Notebook: heavy- and light-chain swaps in an antibody Fv against L-rhamnose mutarotase

Target, L-rhamnose mutarotase from Bacteroidota (possibly one domain of it): MHLSVQRFCKTMELRNDPSLIEAYKKAHAKGAAWPEITQGMKDVGILDMEIYLLGRKLFMIMDTVADFDHEKAMAELATKPRQGEWEAHMSQFQDSSAEATADQKWQLMERIYKMDE

Starting binder, heavy then light chain, each numbered sequentially: VH: DVQLQESGPSLVKPSQTLSLTCSVTGDSVSLYIWSWIRKFPGNRLEYMGYVAPFDATYYNPSLKSRISITRDTSKNQYYLDLNSVTTEDTATYYCANDYFDYWGQGTLVTVSA VL: DIVLTQSPATLSVTPGNSVSLSCRASQSIENYLHWYQQKSHESPRLLIKYANRLHSGIPSRFSGSGSGTDFTLSINSVETEDFGMYFCQQSDSTPYTFGGGTKLEIK

Computed backbone of the complex, before any changes:
């Protein structure tokens, strides 16, 4: 049904701290995200985003315009108003145990099954 | 760079409340996690707790309900209150950021009659 | 609470020699182990994060290794400025805990 959209699925872990996990949920509650962050995502071609939590694991579904170049769009997003400030704010809830550099903490997932293929 | 500095009394009487202030420059008290740690005589370090964004706090169970950590965004300060102190609370108290890569200089608090 | 046991309690070394400091956890903490140095009358200084990540500005003669329960801080060719206390700290679970420390002193 989405002939003109792309879908990206990503995963990340939060710090293993129940109080910080709850704070992360509050940060994403309705109306809590900074308006500049939502606008920046729309500006680079992100059409919709949902984030799900199980324990300390996050799963994100990101739907985009059909001609979305993921690498280019994420680089452009990083330059949007308040994006750097938001990422610094969110980083303290996120698990930093893996890699020390660059921190592409949202890991892109491989689709391994699609019913009608 | 981030800088932290503790301030408060160096002497507190038993049963009183120990109150300390951490003044922060270079980062916002409201946007990040800020901690208190203490070092007892004999070099034992104890993590006391933190205040975090979105009203999150953590207090070491060893301190039970004696501890409160709060913040004042307008002054860019956060605070430690430790109630009902005893001589066993004599220690050097440090404030620190979340990653413990920035520490205050520490303030020695002696609890004595 | 996760107990961190540091050994030896005191380590005497001649400058120029290399040393290793041990930290053992009472249960697996994966790589959530960090090392600090504290000299007399100074605040703790972060050396190593996540077992083996050298912190910015720390000399390369410091290194860390280990995972799970057994961790080591190594100082290659100790310098006179390296004498002081060394602490390990875990962030695997709250409450965060520190080891009892190792004192590095001149022989």

Everything below, structures and outcomes alike, is computed by a structure prediction model rather than measured, and may not reflect real binding.

1. Entry for the heavy Y32W, heavy W34F candidate, made from the starting binder. Verdict: a predicted equivalent, so the incumbent stays as it is. Both positions are in or beside the first heavy-chain loop. Y32 lies against the target's Q92; W32, a larger aromatic, spreads over A88, H89 and Q92. W34 has no steady contact with the target, and neither does F34. The wider reach of W32 comes with losses nearby: heavy L31 gives up a backbone hydrogen bond to H89, heavy P53 no longer packs on H89, and light N31 loses its hydrogen bond to the backbone of S97. Light Y96 gains one to D17. Gains and losses may roughly cancel.

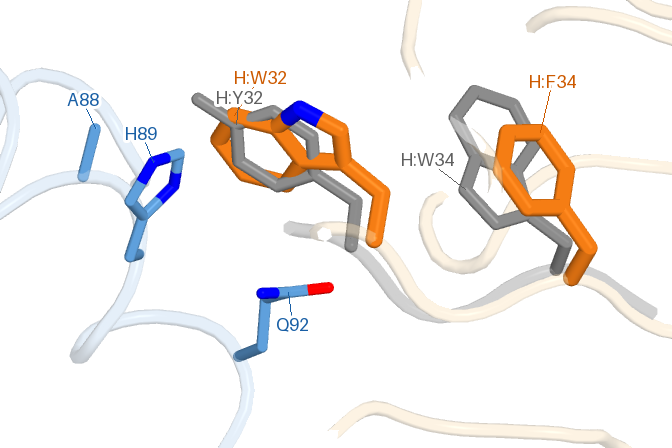
Heavy Y32W and W34F, with the old side chains in gray, the new ones in orange and target residues A88, H89 and Q92 in blue. The close-ups each come from a single predicted structure, whose polar contacts are dashed; the discussion ignores those that don't recur across predictions.

2. Following heavy P53R with light Y32V, binding to the target is predicted to be greatly reduced, and neither swap is kept. In the incumbent, P53 in the second heavy-chain loop packs on the target's H89 and F93, while light Y32 hydrogen-bonds to D95 and S97 and rests against both. V32 has no hydroxyl, so it cannot make those hydrogen bonds, and R53 would put a long charged chain where a compact, nonpolar one sat. Either could plausibly hurt. The model settles on no reliable placement for this candidate, though, so the blame cannot be divided.

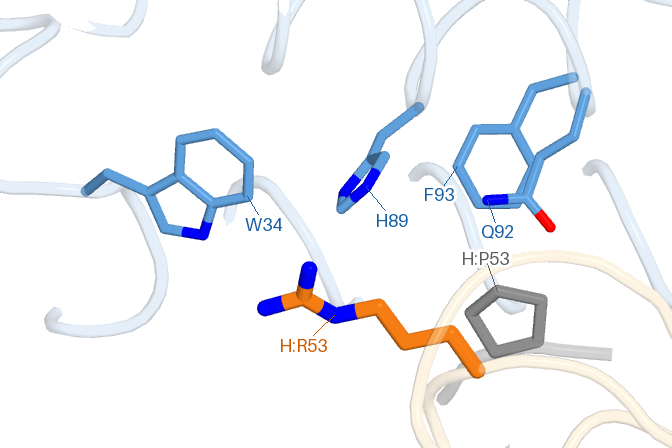
Heavy P53R beside target residues W34, H89, Q92 and F93.

3. Assuming the binder acquires heavy A56I, its complex with the target is predicted to be more stable, and I56 joins the incumbent. The position is in the second heavy-chain loop. A56 only grazes the target's S19 and A23. I56 packs on S19, E22, A23 and K26, a helix surface that the small alanine leaves mostly uncovered. The one recorded cost is that heavy F54 no longer packs on F93. As this is a lone swap, the gain belongs to it, and the likely reason is simply more nonpolar side chain buried against the helix.

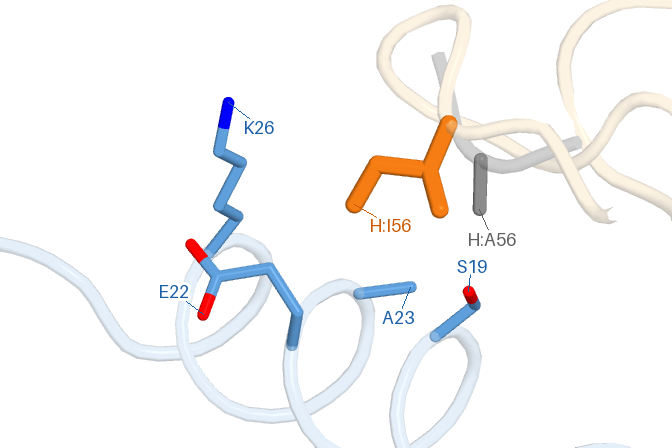
Heavy A56I beside target residues S19, E22, A23 and K26.

4. Entry for the heavy I33L, heavy Y50W, light Y96L candidate. Verdict: a much impaired binder, by prediction, and all three swaps are dropped. In the incumbent, I33 packs on the target's L20 and Q92 and also makes a backbone hydrogen bond to Q92. Y50 packs on L20 and D17 and hydrogen-bonds to D17. Light Y96 hydrogen-bonds to R15 and D17. L96 cannot form side-chain hydrogen bonds, so losing that polar link is one likely cost. No dependable pose emerges, and the three effects stay tangled together.

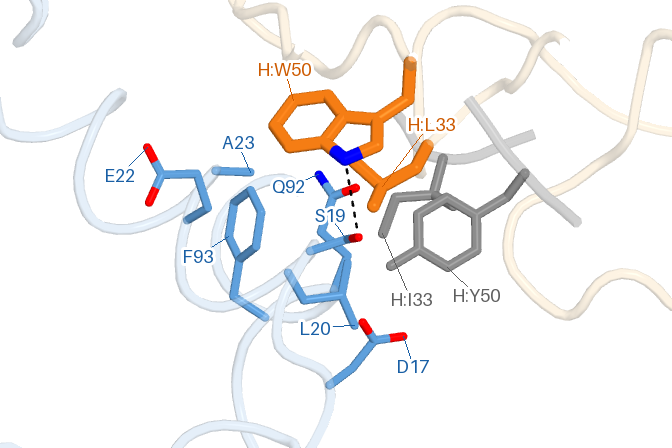
Heavy I33L and Y50W, with target residues D17, S19, L20, E22, A23, Q92 and F93.

5. Following heavy F54L with light Y50Q, binding is expected to drop sharply, and the incumbent is unchanged. F54, in the second heavy-chain loop, packs on the target's A23, K26 and A27. Light Y50 packs on S96 and S97 at the other side of the interface. Both swaps replace an aromatic ring with a smaller side chain, which may cover less of the target. The model gives no trustworthy arrangement for the new side chains, so this candidate alone cannot say which loss matters more.

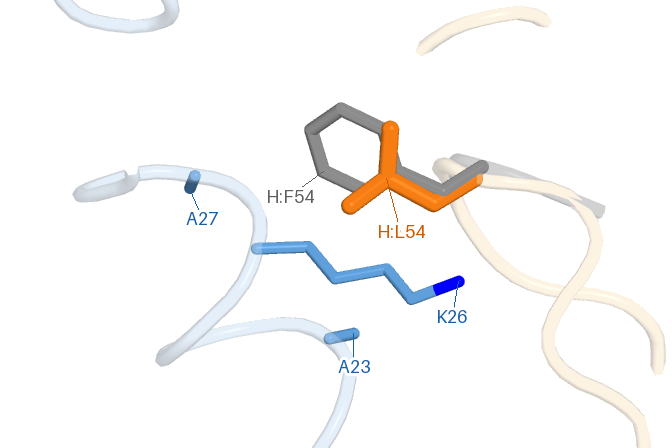
Heavy F54L laid onto the earlier design's pose, with target residues A23, K26 and A27.

6. Assuming the binder acquires light D92E and light T94P, the complex is predicted to be more stable, and both swaps are carried forward. They sit in the third light-chain loop. D92 reaches the target's N16 through a backbone hydrogen bond; E92, one carbon longer, hydrogen-bonds to N16 with its side chain. T94 only brushes D17, whereas P94 packs on it. Light Y96 loses its hydrogen bond to R15. The longer acidic chain at 92 is a plausible source of the gain, but P94 arrives with it, and the two are not separated.

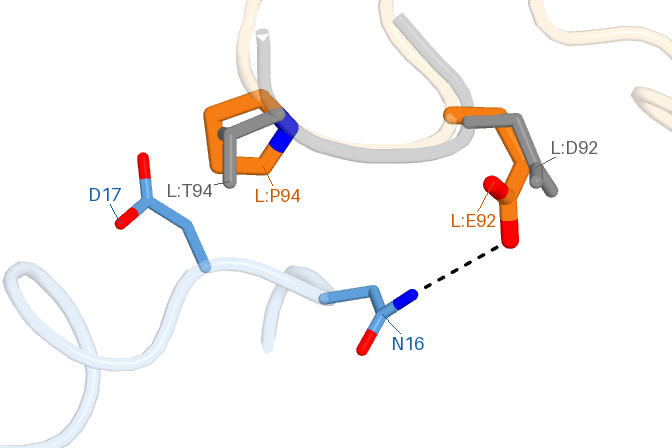
Light T94P and D92E beside target residues N16 and D17.

7. Entry for the heavy F54H, light Y50F candidate. Verdict: a severely impaired binder, as modelled, and neither swap is kept. In the incumbent, F54 packs on the target's K26 and A27, and light Y50 on S96 and S97. H54 is still aromatic but smaller and more polar than phenylalanine, a poorer match for a nonpolar contact. F50 keeps the ring and loses only the hydroxyl. Once more the model finds no dependable placement, so the contacts cannot show which swap does the damage.

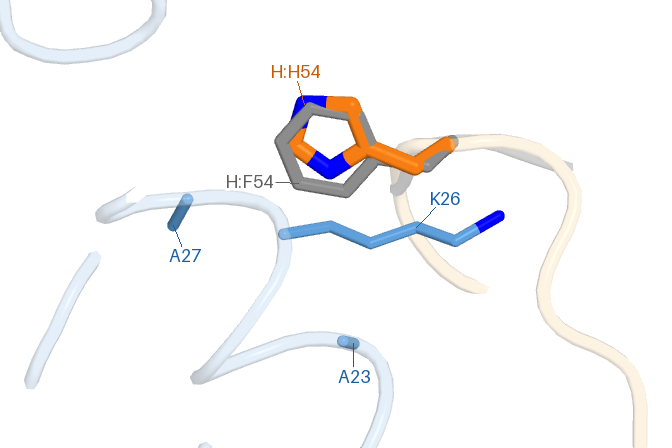
Heavy F54H laid onto the earlier design's pose, with target residues A23, K26 and A27.

8. Following heavy I56P with light S93D, binding to the target is predicted to be greatly reduced, and the incumbent keeps I56 and S93. I56 packs on the target's S19, E22, A23 and K26; light S93 barely meets N16. P56 is more compact and rigid than isoleucine, and probably covers less of that helix surface. D93 adds a negative charge at the light chain's edge. With no reliable pose to inspect, the contribution of each swap remains open.

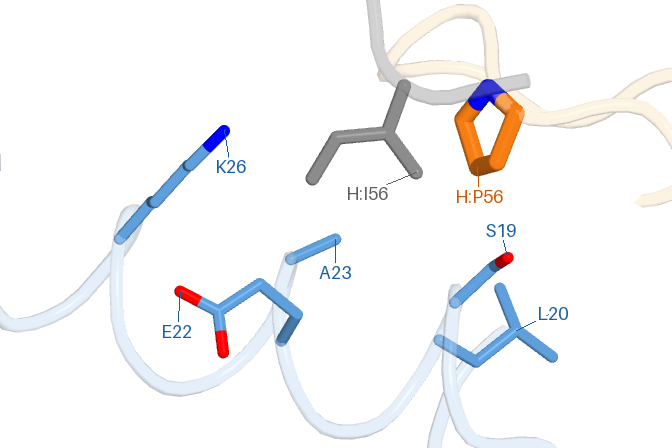
Heavy I56P beside target residues S19, L20, E22, A23 and K26.

9. Assuming the binder acquires heavy Y32M, heavy I33T and heavy Y99R, its complex is expected to be more stable, and all three enter the incumbent. Y32 had only grazed E85, A88, H89 and Q92; M32 packs on Q92. T33 keeps the packing on L20 and the backbone hydrogen bond to Q92, and its side chain adds another to Q92. In the third heavy-chain loop, Y99 hydrogen-bonds to the backbone of S91, while R99 does so to the backbone of both S91 and Q94. R99 also packs on R15, a target residue of like charge, which should be a cost. Heavy L31 gains packing on W34, E85 and H89, while heavy P53 lets go of F93. Extra polar contacts may explain the gain, though no single swap can claim it.

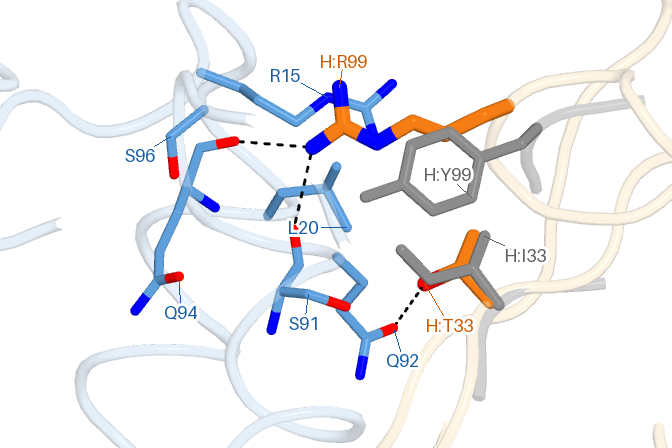
Heavy Y99R and I33T, with target residues R15, L20, S91, Q92, Q94 and S96.

10. Entry for the heavy Y50M, light E92H, light S93N candidate. Verdict: an impaired binder, by prediction, and none of the three is kept. Y50 hydrogen-bonds to the target's D17 and packs on D17, S19 and L20; M50 keeps only the packing on L20. E92 holds N16 with both backbone and side-chain hydrogen bonds, and H92 barely touches it. S93 and N93 both just skim N16. Lost hydrogen bonds to D17 and N16 are the likely cause, in proportions this candidate cannot reveal.

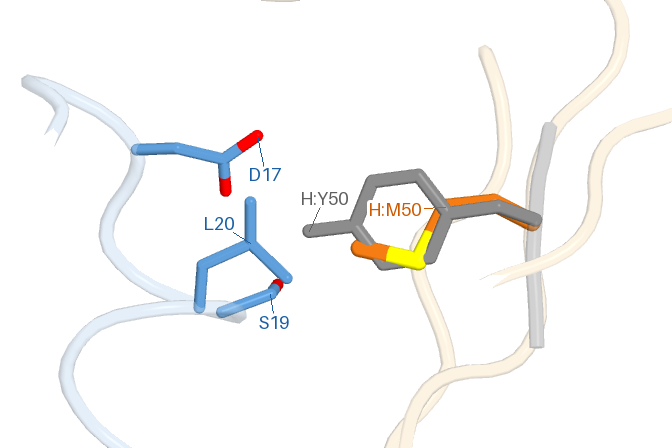
Heavy Y50M beside target residues D17, S19 and L20.

11. Following heavy Y58W with light P94W and light Y96V, binding is predicted to be greatly reduced, and the incumbent stands. Y58 and W58 both only graze the target's S19. P94 and W94 both pack on D17. The direct change is at light 96, where Y96 hydrogen-bonds to D17 and V96, with no polar group on its side chain, has no steady contact at all. Elsewhere, heavy L31 loses E85, heavy T33 loses L20 and heavy Y50 loses S19. The missing hydrogen bond is a reasonable suspect, but the bulk of the two tryptophans may also contribute.

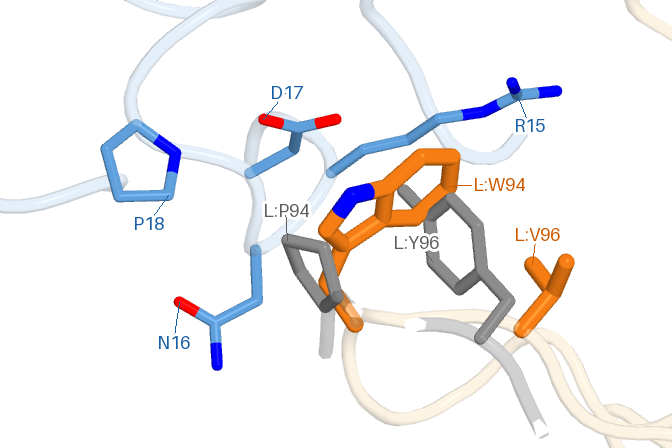
Light P94W and Y96V, with target residues R15, N16, D17 and P18.

12. Assuming the binder acquires heavy Y50S, the complex with the target is predicted to be less stable, and Y50 is retained. Y50 hydrogen-bonds to D17 and packs on D17, S19 and L20. S50 has a hydroxyl too, but is far smaller and makes no steady contact. Heavy M32 picks up packing on A88, evidently not enough to compensate. This swap stands alone, so the loss can be assigned to it: a hydroxyl without the tyrosine's size does not appear to suffice here.

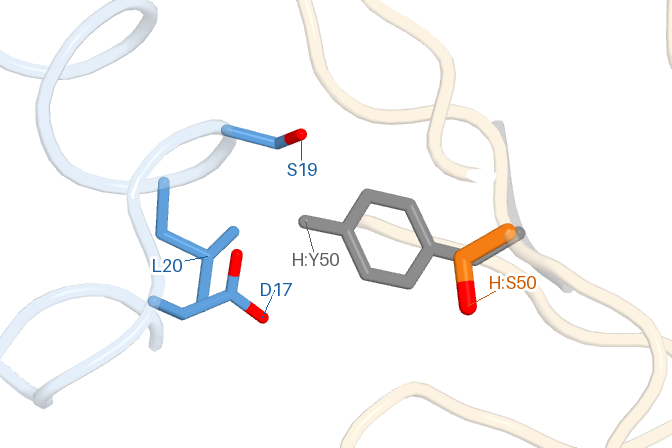
Heavy Y50S beside target residues D17, S19 and L20.

13. Entry for the heavy F54N candidate. Verdict: a much impaired binder, as computed, and F54 stays. F54 packs on the target's A23, K26 and A27, while N54 keeps only K26. Some contacts appear elsewhere: heavy Y50 hydrogen-bonds to the backbone of L20, heavy P53 packs on F93 and heavy D98 on Q92. Against these, D98 loses its salt bridge with R15, L31 loses E85 and T33 loses L20. As a lone swap, this ties the large loss to position 54, where a small polar side chain seems a poor partner for two alanines.

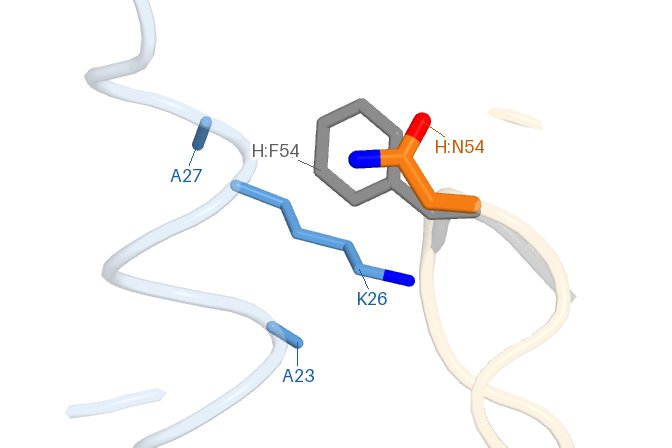
Heavy F54N beside target residues A23, K26 and A27.

14. Following heavy P53F with heavy T57L, binding to the target is expected to fall steeply, and both swaps are discarded. P53 packs on the target's H89 and Q92; F53 packs on A27, H89 and F93. T57 and L57 each barely meet S19. Light Y96 gains a hydrogen bond to R15, and heavy R99 moves out of the reach of that like-charged residue. Yet the neighboring F54 loses both A23 and A27. Bulky F53 may be crowding F54 out, though T57L came along and its share is unknown.

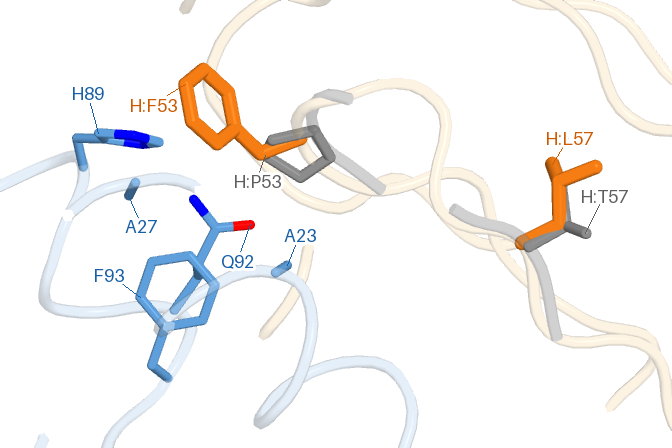
Heavy P53F and T57L, with target residues A23, A27, H89, Q92 and F93.

15. Assuming the binder acquires heavy F54I, the complex is predicted to be far less stable, and the incumbent keeps F54. Isoleucine is nonpolar, like phenylalanine, but smaller and without a ring. I54 holds on to K26 and loses A23 and A27; heavy T33 also loses its packing on L20. This is another lone swap, so the effect is its own. Being greasy is apparently not enough at this position, and the size of the aromatic ring seems to matter.

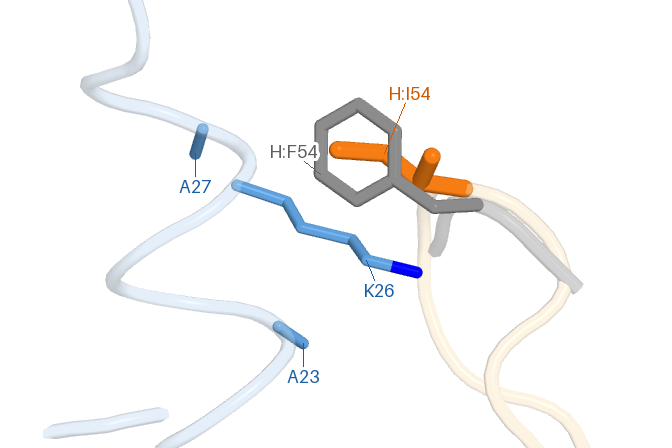
Heavy F54I beside target residues A23, K26 and A27.

16. Entry for the heavy I56A, heavy D98E candidate. Verdict: a greatly impaired binder, by prediction, and neither swap is adopted. I56 packs on S19, E22, A23 and K26, whereas A56 only skims S19 and A23. E98 keeps the salt bridge that D98 makes with R15 and adds packing on Q92. Heavy T57 gains a backbone hydrogen bond to S19 and light Y96 a hydrogen bond to R15, while L31 loses E85 and T33 loses L20. The lost cover at 56 is the likelier reason, although the longer acid at 98 is not cleared.

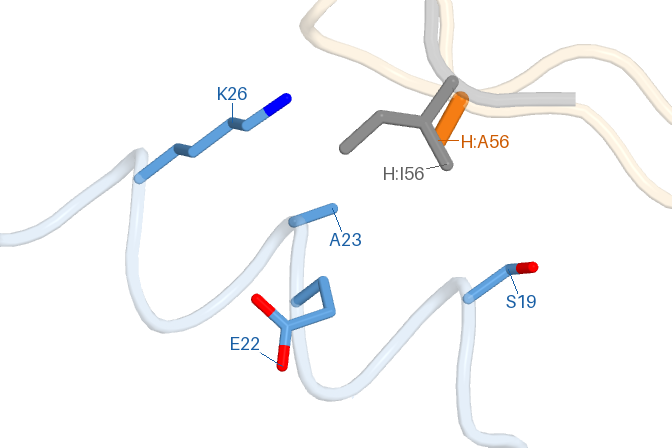
Heavy I56A beside target residues S19, E22, A23 and K26.

The overall best is the incumbent left by candidate 9, carrying heavy Y32M, I33T, A56I and Y99R with light D92E and T94P. It is predicted to bind far better than the starting binder: VH: DVQLQESGPSLVKPSQTLSLTCSVTGDSVSLMTWSWIRKFPGNRLEYMGYVAPFDITYYNPSLKSRISITRDTSKNQYYLDLNSVTTEDTATYYCANDRFDYWGQGTLVTVSA VL: DIVLTQSPATLSVTPGNSVSLSCRASQSIENYLHWYQQKSHESPRLLIKYANRLHSGIPSRFSGSGSGTDFTLSINSVETEDFGMYFCQQSESPPYTFGGGTKLEIK

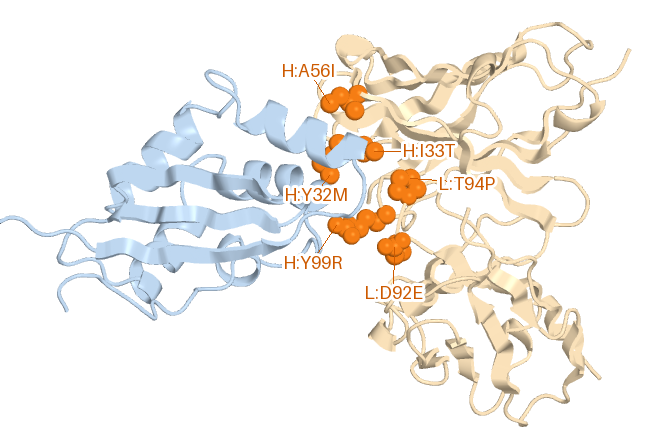
The whole final complex, target in pale blue and binder in pale orange, with the side chains that differ from the start shown as orange spheres.

What this target wants, as far as the predictions go, is a second heavy-chain loop that covers its helix around A23 and K26. Heavy 54 favors phenylalanine: asparagine and isoleucine each fail badly alone, and leucine and histidine fail in company. Heavy 56 favors isoleucine over alanine, the clearest single gain, and the paired proline and alanine swaps agree.

Heavy 50 favors tyrosine, which combines size with a hydrogen bond to D17. Serine alone is worse, and the candidates with methionine or tryptophan also lose. Heavy 53 seems best left as a compact proline, since arginine and phenylalanine both appear in poor candidates, though never alone.

Around R15, N16 and D17, polar partners look useful. Heavy D98 supplies a salt bridge to R15, light E92 hydrogen-bonds to N16, and light Y96 to D17. Replacing Y96 with leucine or valine accompanies large losses, always beside other swaps. Heavy T33 and R99 add hydrogen bonds near Q92, but their separate worth is untested, as is that of M32 and light P94.

The predictions favor avoiding small or polar side chains at heavy 54, trimming at heavy 56, and extra bulk at heavy 53. They also warn against counting contacts alone: F53 touches more of the target than P53, yet its candidate fares far worse.